Engineer: What surface does this nanobody cover on the cyanobacterial chromophore lyase CpcS/CpeS?

Target: MSDTPAFPPEEIGAFLRFCAGEWMSLRSEFALGEAEAAGHEAGEGDEWHSSERGELVVTFLEPAAGHGPGGLRVGPRNSPQRELHFSSDGRFSSGAAGTPAEATLLEGEWELWPDGSLELRLQQEGREVRERIWFTKPNLRLRSTVERQGDGSPERASFSSEIRRVSRPAAGS

Starting binder: QLQLVESGGGLVQAGGSMRLSCAASRNIALFYMGWHRQAPGKQRELVAKIATKSTNYADSVKGRFTISRDNTKNTVYLQMNSLKVEDTAVYYCAAESILGDSSYWGQGTQVTVSS

Predicted structure:
């Protein structure tokens, strides 16, 4: 008998555990910058956006010494993985999986909003990425991103729809 | 989508030098960039990786290869010195988003080191 966890997850540790899985993903990207948008106005079909299918593998990482929310190992299947490590104070780090390379760590901020979405914010070289993640059903996850230039203007957006791969129904369909 | 195009490969004598370039279709500030290679009959292996100013190298190339990037040209380079026959491979440029949710690969450029 499977036990259905509370939905949606209401605290960061539970949210991260819910992210774990093998996700079949459809990702759409949109160019939002003036130069890129202008290049797509020629009426040549749907070239102002692109879509791709793939699989995203997400593993929950237990918190060190039992403290804090934990982390995620994330990457497309058969590709290098990144590790995100979350702290209770609203910060997270992003680094390469399997290497103790402190020189490659980046730090960002997270916030779990009252609407049940997790926001990740990270800046690099004057640019910012913001990502929102939320579940519409236990096995259906949505993600949106906006990349902003140094002046704060949006440059690119993406939207991903992800269905968790399951080998059998938990409820005995 | 991020498209990556490698160039600069070719034939070189052992002991020689070569520089590979990887041109990205858009700004790479929000990606970790890297070079991988695959020799005939071998698995693809990491050669070098660069974020902002930090770098990592495979032990087999440390001290001989240098990765660098020019964000104004959206280009990553691999300077390869003191080349050996064992460096013969197809070299691939790779990009990993800093959140880990996407990764992109170029089509590769052949490097052949002759003795």
């Amino acid at each position: 008998m499977s036990d259905t966890p509370a939905f949606p997850p209401e605290e960061i540790g539970a949210f991260l555990r819910f992210c774990a899985g093998e996700w079949m993903s459809l990702r759409s990207e949109f160019a939002l910058g003036e130069a890129e948008a202008a290049g797509h106005e020629a009426g040549e079909g749907d070239e102002w956006h692109s879509s791709e299918r793939g699989e995203l593998v997400v593993t929950f990482l237990e918190p060190a010494a039992g403290h804090g929310p934990g982390g995620l190992r994330v990457g497309p299947r058969n590709s290098p993985q990144r590790e995100l490590h979350f702290s209770s104070d609203g910060r997270f780090s992003s680094g390469a999986a399997g290497t103790p390379a402190e020189a490659t760590l980046l730090e960002g901020e997270w916030e779990l909003w009252p609407d049940g979405s997790l926001e990740l914010r990270l800046q690099q070289e004057g640019r910012e990425v913001r990502e929102r993640i939320w579940f519409t059903k236990p096995n259906l996850r949505l993600r949106s991103t906006v990349e902003r230039q140094g002046d704060g203007s949006p440059e690119r957006a993406s939207f991903s729809s992800e269905i968790r791969r399951v080998s059998r129904p938990a409820a005995g369909s | 989508q991020l498209q990556l195009v490698e160039s600069g490969g070719g034939l070189v004598q052992a002991g020689g030098s070569m520089r590979l370039s990887c041109a990205a279709s858009r700004n790479i500030a929000l990606f970790y960039m890297g070079w991988h290679r695959q020799a005939p009959g071998k698995q693809r292996e990491l050669v070098a990786k660069i974020a902002t100013k930090s770098t990592n190298y495979a032990d087999s190339v440390k001290g001989r290869f240098t990765i660098s990037r020019d964000n104004t040209k959206n280009t990553v380079y691999l300077q390869m010195n003191s080349l050996k026959v064992e460096d013969t491979a197809v070299y691939y440029c790779a990009a990993e988003s800093i959140l880990g949710d996407s990764s992109y690969w170029g089509q590769g450029t052949q490097v052949t080191v002759s003795s």

Analyst: It covers several strands and adjoining loops, where a hydrophobic patch lies among arginines and glutamates. All structures and outcomes here are computed predictions, unverified by measurement. Numbering is sequential along each chain, with no antibody scheme.

Engineer: Does p.Ile98Gln, in the binder's CDR3, weaken or strengthen binding?

Analyst: It weakens predicted binding. Ile98 rests against target Leu106, Leu122 and Val129. Glutamine gains a hydrogen bond to target Gln124 but leaves Leu122 and Val129, suggesting that an amide suits this greasy patch poorly. The starting binder remains the working design.

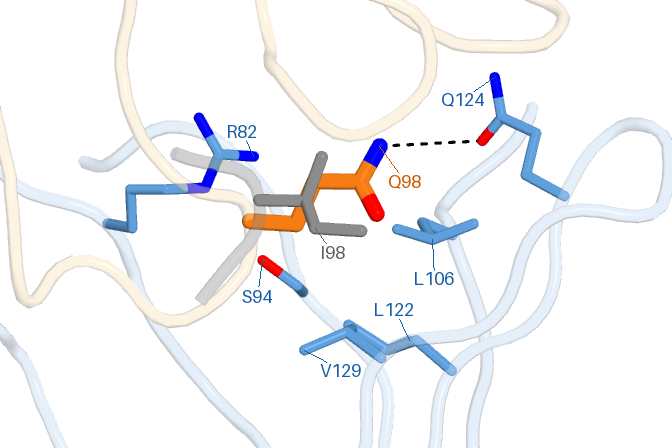
The p.Ile98Gln edit, with the old side chain gray, the new one orange, and target residues including Leu106, Leu122 and Gln124 blue. The close-ups each come from a single predicted structure, whose polar contacts are dashed; the text goes by what most predictions agree on, which may be fewer bonds.

Engineer: With p.Leu30Phe in CDR1, does the binder become less sticky?

Analyst: No, it is predicted to become stickier. Leucine touches target Arg127 and Glu147, whereas phenylalanine spans Leu122 to Gln124 and Arg127 to Val129. The ring's broader coverage probably outweighs binder Ile98 and Leu99 losing touch with target Val129. The working design takes Phe30.

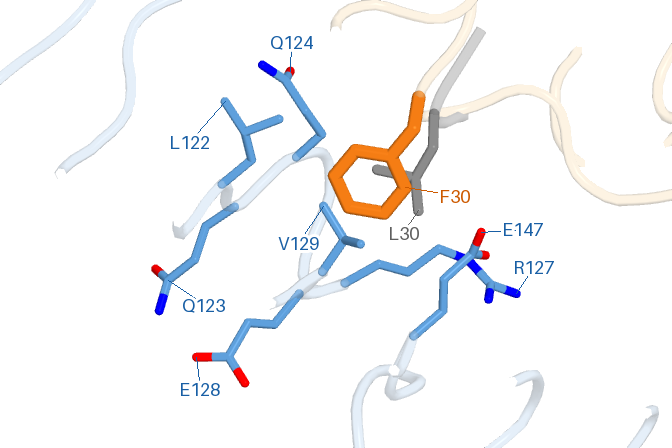
The p.Leu30Phe edit beside target Leu122, Gln124, Arg127 and Val129.

Engineer: If built, would a design with p.Arg26Glu and p.Phe30Lys, both in CDR1, beat the working design?

Analyst: Probably not; it is expected to fall far short. Arg26 forms salt bridges with target Glu29 and Glu147, and Phe30 supplies broad packing. Neither replacement can be placed reliably, so there are no new contacts to explain the result. Both edits are dropped.

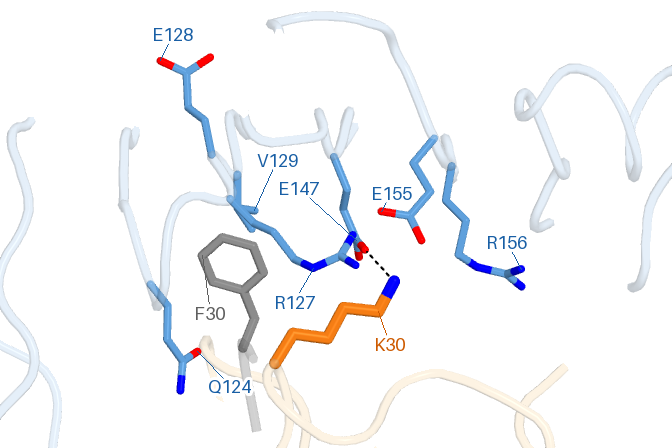
The p.Phe30Lys edit with target Gln124, Arg127 and Val129.

Engineer: Would p.Asn27Val in CDR1 with p.Ser97Gln in CDR3 strengthen the grip?

Analyst: No, the modelled grip is much weaker. Valine still touches target Arg127 but lacks asparagine's hydrogen bond. Gln97 bonds to target Arg27 and, through its backbone, Arg82, which serine only grazes. However, binder Arg69 and Glu96 lose their salt bridges. Either edit could be responsible, and neither stays.

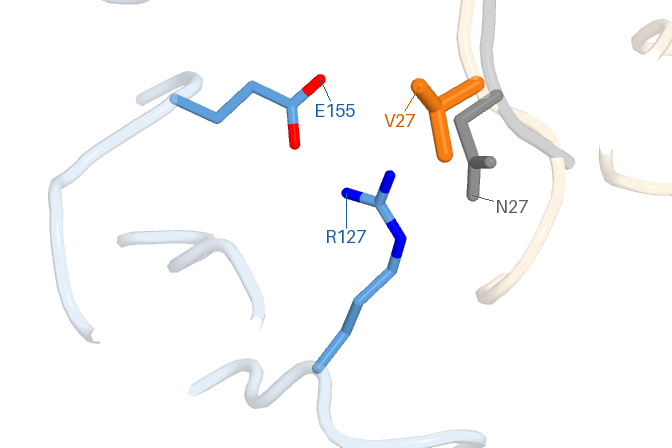
The p.Asn27Val edit near target Arg127 and Glu155.

Engineer: Imagine the working design with only p.Glu96Arg, in CDR3. How would its affinity compare?

Analyst: Predicted affinity is far lower. Glu96 lies against target Pro80 and pairs with Arg82. The arginine design has no dependable binding geometry, so repulsion between the two positive charges is only a plausible inference. Glu96 stays.

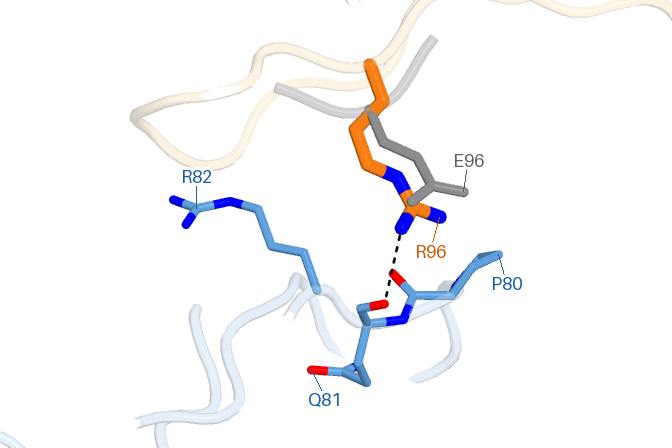
The p.Glu96Arg edit with target Pro80, Gln81 and Arg82.

Engineer: Say whether p.Glu96Trp with p.Leu99Phe, both in CDR3, hurts or helps.

Analyst: The pair hurts predicted binding badly. Tryptophan gives up the salt bridge to target Arg82 and scarcely reaches Pro80. Phe99 keeps most of leucine's neighbours, trading target Leu122 for Val129. Depriving Arg82 of a polar partner may matter, but the edits' effects are inseparable. Both are discarded.

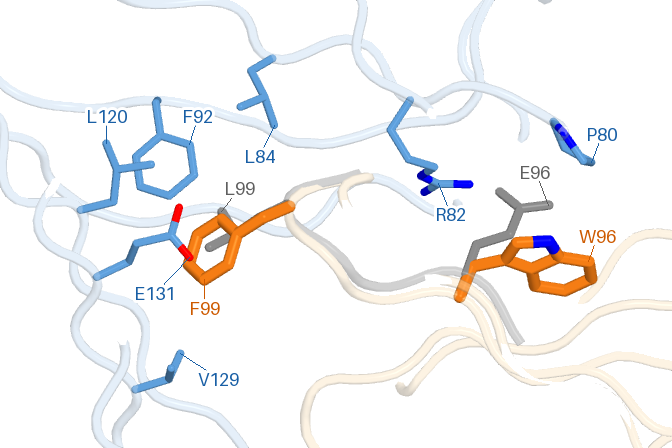
The p.Glu96Trp and p.Leu99Phe edits among target Pro80, Arg82, Phe92 and Leu120.

Engineer: Does p.Phe30Lys with p.Glu96Asp weaken or strengthen binding?

Analyst: It greatly weakens computed binding. Lysine puts a charge where the ring meets target Leu122 and Val129, while aspartate offers Arg82 the same charge on a shorter arm. Either might fit poorly, but the binder's placement is too uncertain to tell. The working design is unchanged.

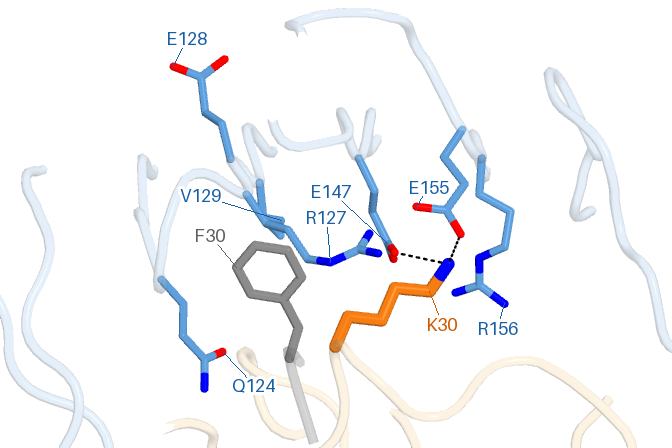
The p.Phe30Lys edit with target Arg127, Glu128 and Val129.

Engineer: With p.Tyr32Trp in CDR1 and p.Ser97Arg in CDR3, is the binder less sticky?

Analyst: Yes, less sticky in the prediction. Tyr32 hydrogen-bonds to target Arg82 and the backbones of Ser94, Thr104 and Leu106; tryptophan merely leans on Arg82 and Gly95. Unlike the nearly idle serine, Arg97 pairs with target Glu131, but it also approaches the positive Arg27 and Arg143. Both edits have plausible costs, and neither is kept.

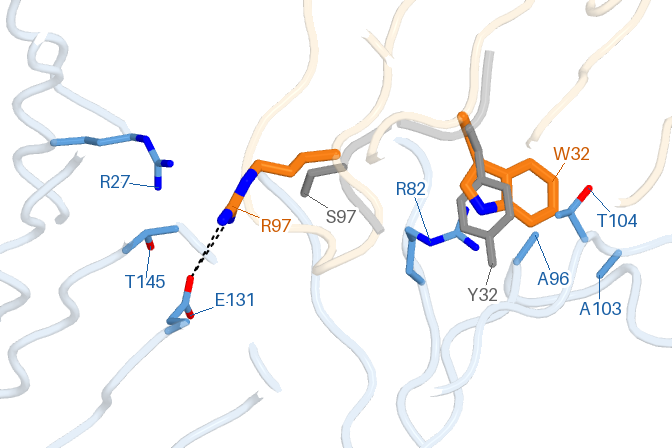
The p.Tyr32Trp and p.Ser97Arg edits among target Arg27, Arg82, Thr104 and Glu131.

Engineer: Would a binder built with p.Thr52Ser in CDR2 and p.Ser103Phe in CDR3 beat the working design?

Analyst: Most likely, yes; predicted binding improves. Ser52 retains threonine's hydrogen bond to target Gln124, though not its contact with Glu125. Ser103 only brushes the target, whereas phenylalanine settles against its loop residues Ser79 and Pro80. Aromatic rings pack well on proline, but the credit belongs to the pair. Both edits are carried forward.

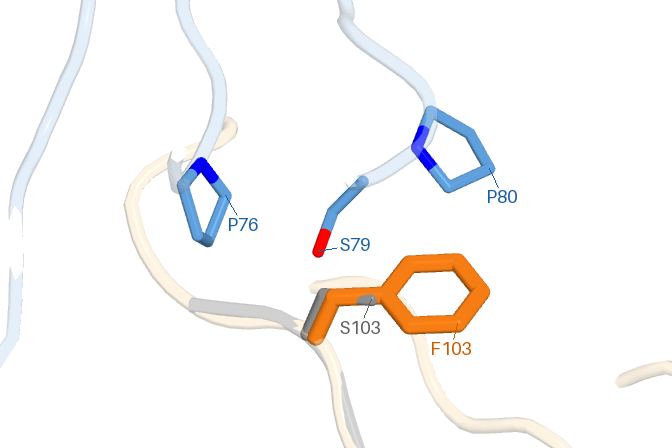
The p.Ser103Phe edit beside target Pro76, Ser79 and Pro80.

Engineer: Would p.Asp101Pro in CDR3 strengthen the grip?

Analyst: No, the predicted grip weakens sharply. Proline preserves packing against target Leu56 and Arg143, but aspartate's salt bridges to Arg27 and Arg143 disappear. Binder Tyr32 also loses hold of target Arg82. Negative charge appears valuable here, and proline may additionally constrain the loop. Asp101 stays.

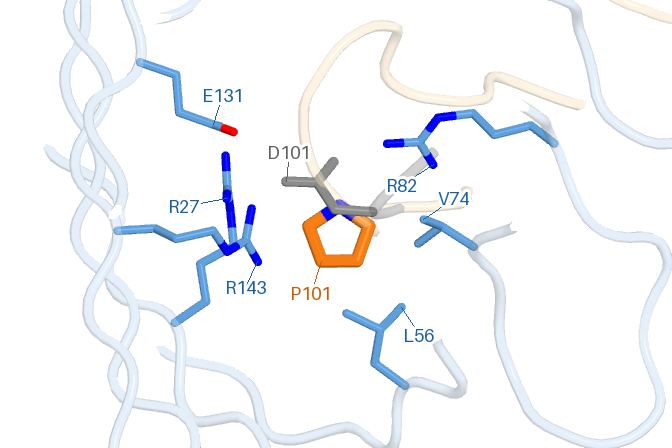
The p.Asp101Pro edit among target Arg27, Leu56 and Arg143.

Engineer: Imagine p.Arg26Glu on its own. How would affinity compare?

Analyst: Computed affinity is much lower. Arg26 pairs with target Glu29 while sitting near the like-charged Arg156. Glutamate reverses that arrangement, pairing with Arg156 and facing Glu29. The acidic neighbour seems to matter more, so one salt bridge cannot simply replace another. Arg26 is retained.

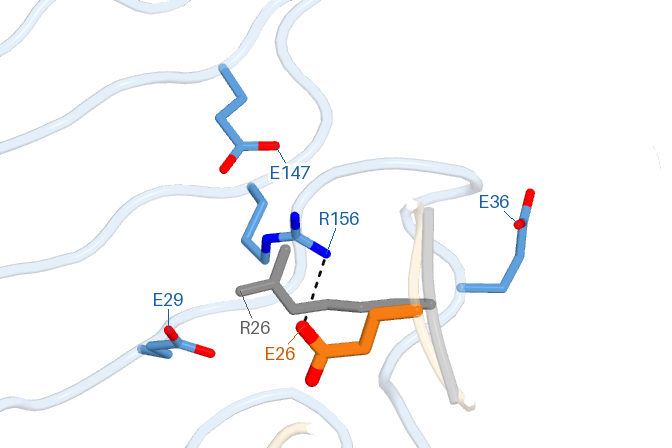
The p.Arg26Glu edit near target Glu29, Glu147 and Arg156.

Engineer: Say whether p.Ala51His in CDR2 with p.Glu96Phe hurts or helps.

Analyst: It hurts modelled binding considerably. Histidine exchanges alanine's contact with target Thr104 for Leu106 and Gln124. Phe96 touches target Pro80, Arg82 and Ala96 but cannot hydrogen-bond to the arginine, and binder Gln1 loses target Ser50. The added packing apparently fails to cover these losses. Neither edit stays.

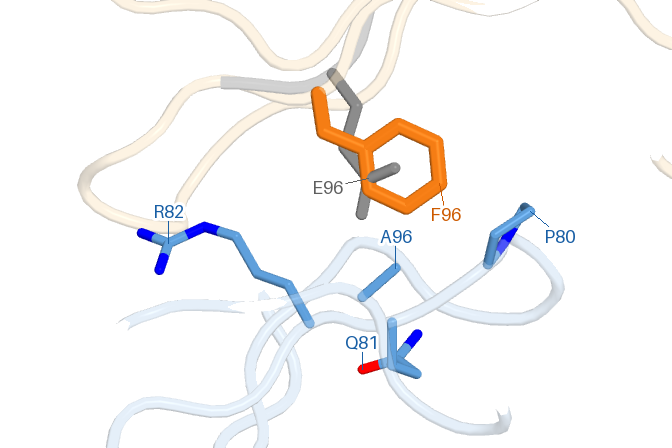
The p.Glu96Phe edit beside target Pro80, Arg82 and Ala96.

Engineer: Does p.Arg26Thr with p.Leu99Met weaken or strengthen binding?

Analyst: It is predicted to weaken binding. Threonine loses the salt bridge to target Glu29 and hardly reaches Arg156. Methionine keeps leucine's contacts with target Phe92, Leu120 and Leu122, but not Glu131. That fits a role for the charge of Arg26, although methionine may contribute. Both edits are set aside.

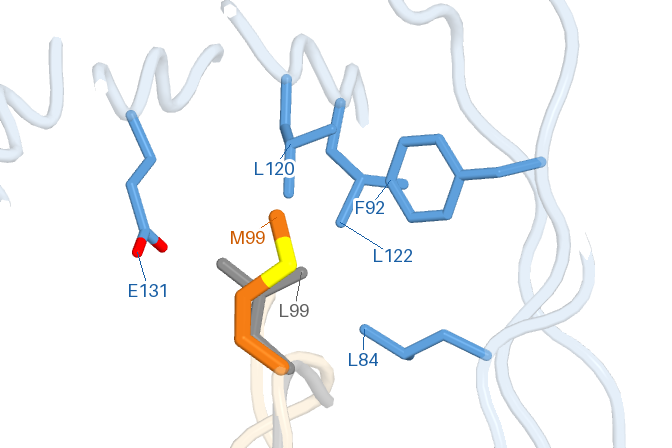
The p.Leu99Met edit among target Phe92, Leu120 and Leu122.

Engineer: With p.Glu96Tyr and p.Ile98Ser, does the binder become less sticky?

Analyst: Yes, far less, according to the prediction. Tyrosine touches target Pro80 and Arg82 without the salt bridge. Ser98 keeps the backbone hydrogen bond to target Ser94 but loses isoleucine's packing against Leu106, Leu122 and Gln124. The binder shifts and its Tyr32 loses hydrogen bonds, suggesting wider disruption. Neither edit is adopted.

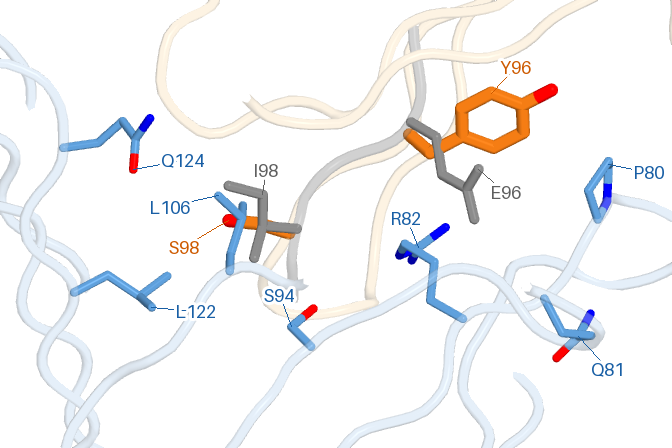
The p.Glu96Tyr and p.Ile98Ser edits among target Arg82, Ser94, Leu106 and Leu122.

Engineer: Assuming it were built, would p.Ser54Gly in CDR2 with p.Glu96Gln beat the working design?

Analyst: Most likely, yes; it is expected to bind better. Glutamine replaces the salt bridge with hydrogen bonds to target Arg82 and the Pro80 backbone. Glycine gives up serine's bond to the target Ala103 backbone, while binder Asn56 gains one to target Thr104. Neither edit is isolated, but a neutral polar partner appears sufficient for Arg82. Both join the working design.

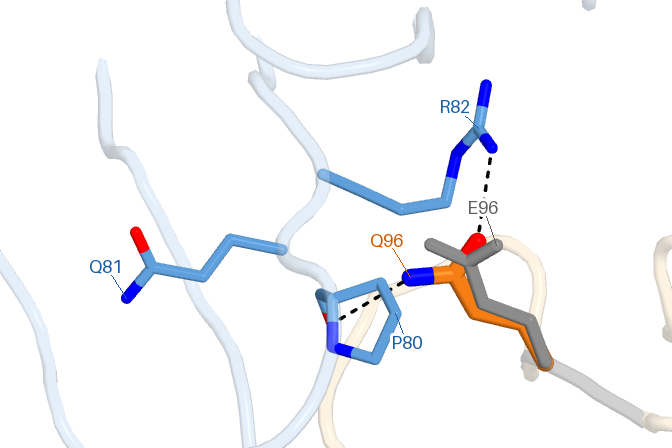
The p.Glu96Gln edit beside target Pro80, Gln81 and Arg82.

Engineer: Would p.Tyr32His with p.Asp101Ile strengthen the grip?

Analyst: No, the computed grip weakens. Histidine still bonds to target Arg82 but loses tyrosine's bonds to the target backbone. Isoleucine keeps aspartate's packing without its salt bridges to target Arg27 and Arg143. Either polar loss could explain the decline, and both edits are dropped.

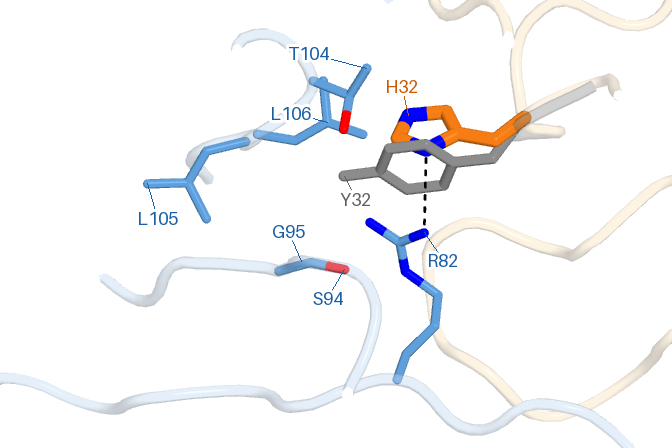
The p.Tyr32His edit among target Arg82, Ser94, Thr104 and Leu106.

Engineer: Which design comes out best overall?

Analyst: The one carrying p.Leu30Phe, p.Thr52Ser, p.Ser54Gly, p.Glu96Gln and p.Ser103Phe. It is predicted to bind far better than the start, with a confidently modelled interface.

Final binder: QLQLVESGGGLVQAGGSMRLSCAASRNIAFFYMGWHRQAPGKQRELVAKIASKGTNYADSVKGRFTISRDNTKNTVYLQMNSLKVEDTAVYYCAAQSILGDSFYWGQGTQVTVSS

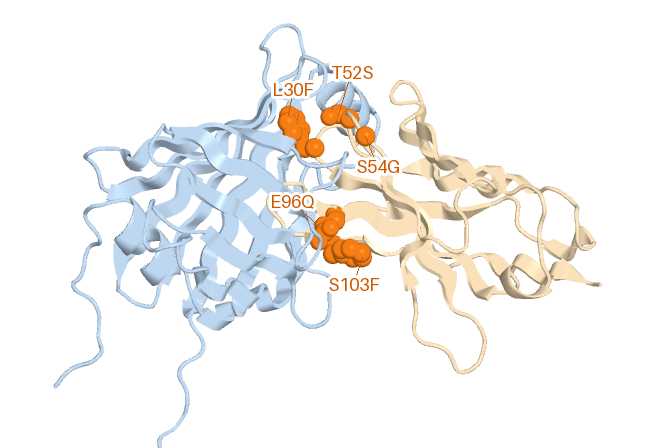
The whole final complex, with the target pale blue, the binder pale orange, and side chains that differ from the start as orange spheres.

Engineer: What does this target want from a binder?

Analyst: The predictions favor hydrophobic packing surrounded by well-matched polar groups. Binder Phe30, Ile98 and Leu99 cover the patch around target Leu122, with single edits supporting the ring at 30 and the nonpolar side chain at 98. Binder Phe103 covers target Pro80, though its benefit is seen only alongside Ser52.

Around that packing, they favor binder Arg26 facing target Glu29 and Glu147, binder Asp101 facing target Arg27 and Arg143, and binder Tyr32 bonding to the target backbone. Binder position 96 seems to need a hydrogen-bond acceptor of suitable reach for target Arg82; glutamine, together with Gly54, fares best.

They argue against reversing the charge at binder position 26 or 96, removing it at 101, or making 30 or 98 polar. Aromatics at 96 and longer side chains at 97 also fare poorly, though these appear only in paired edits.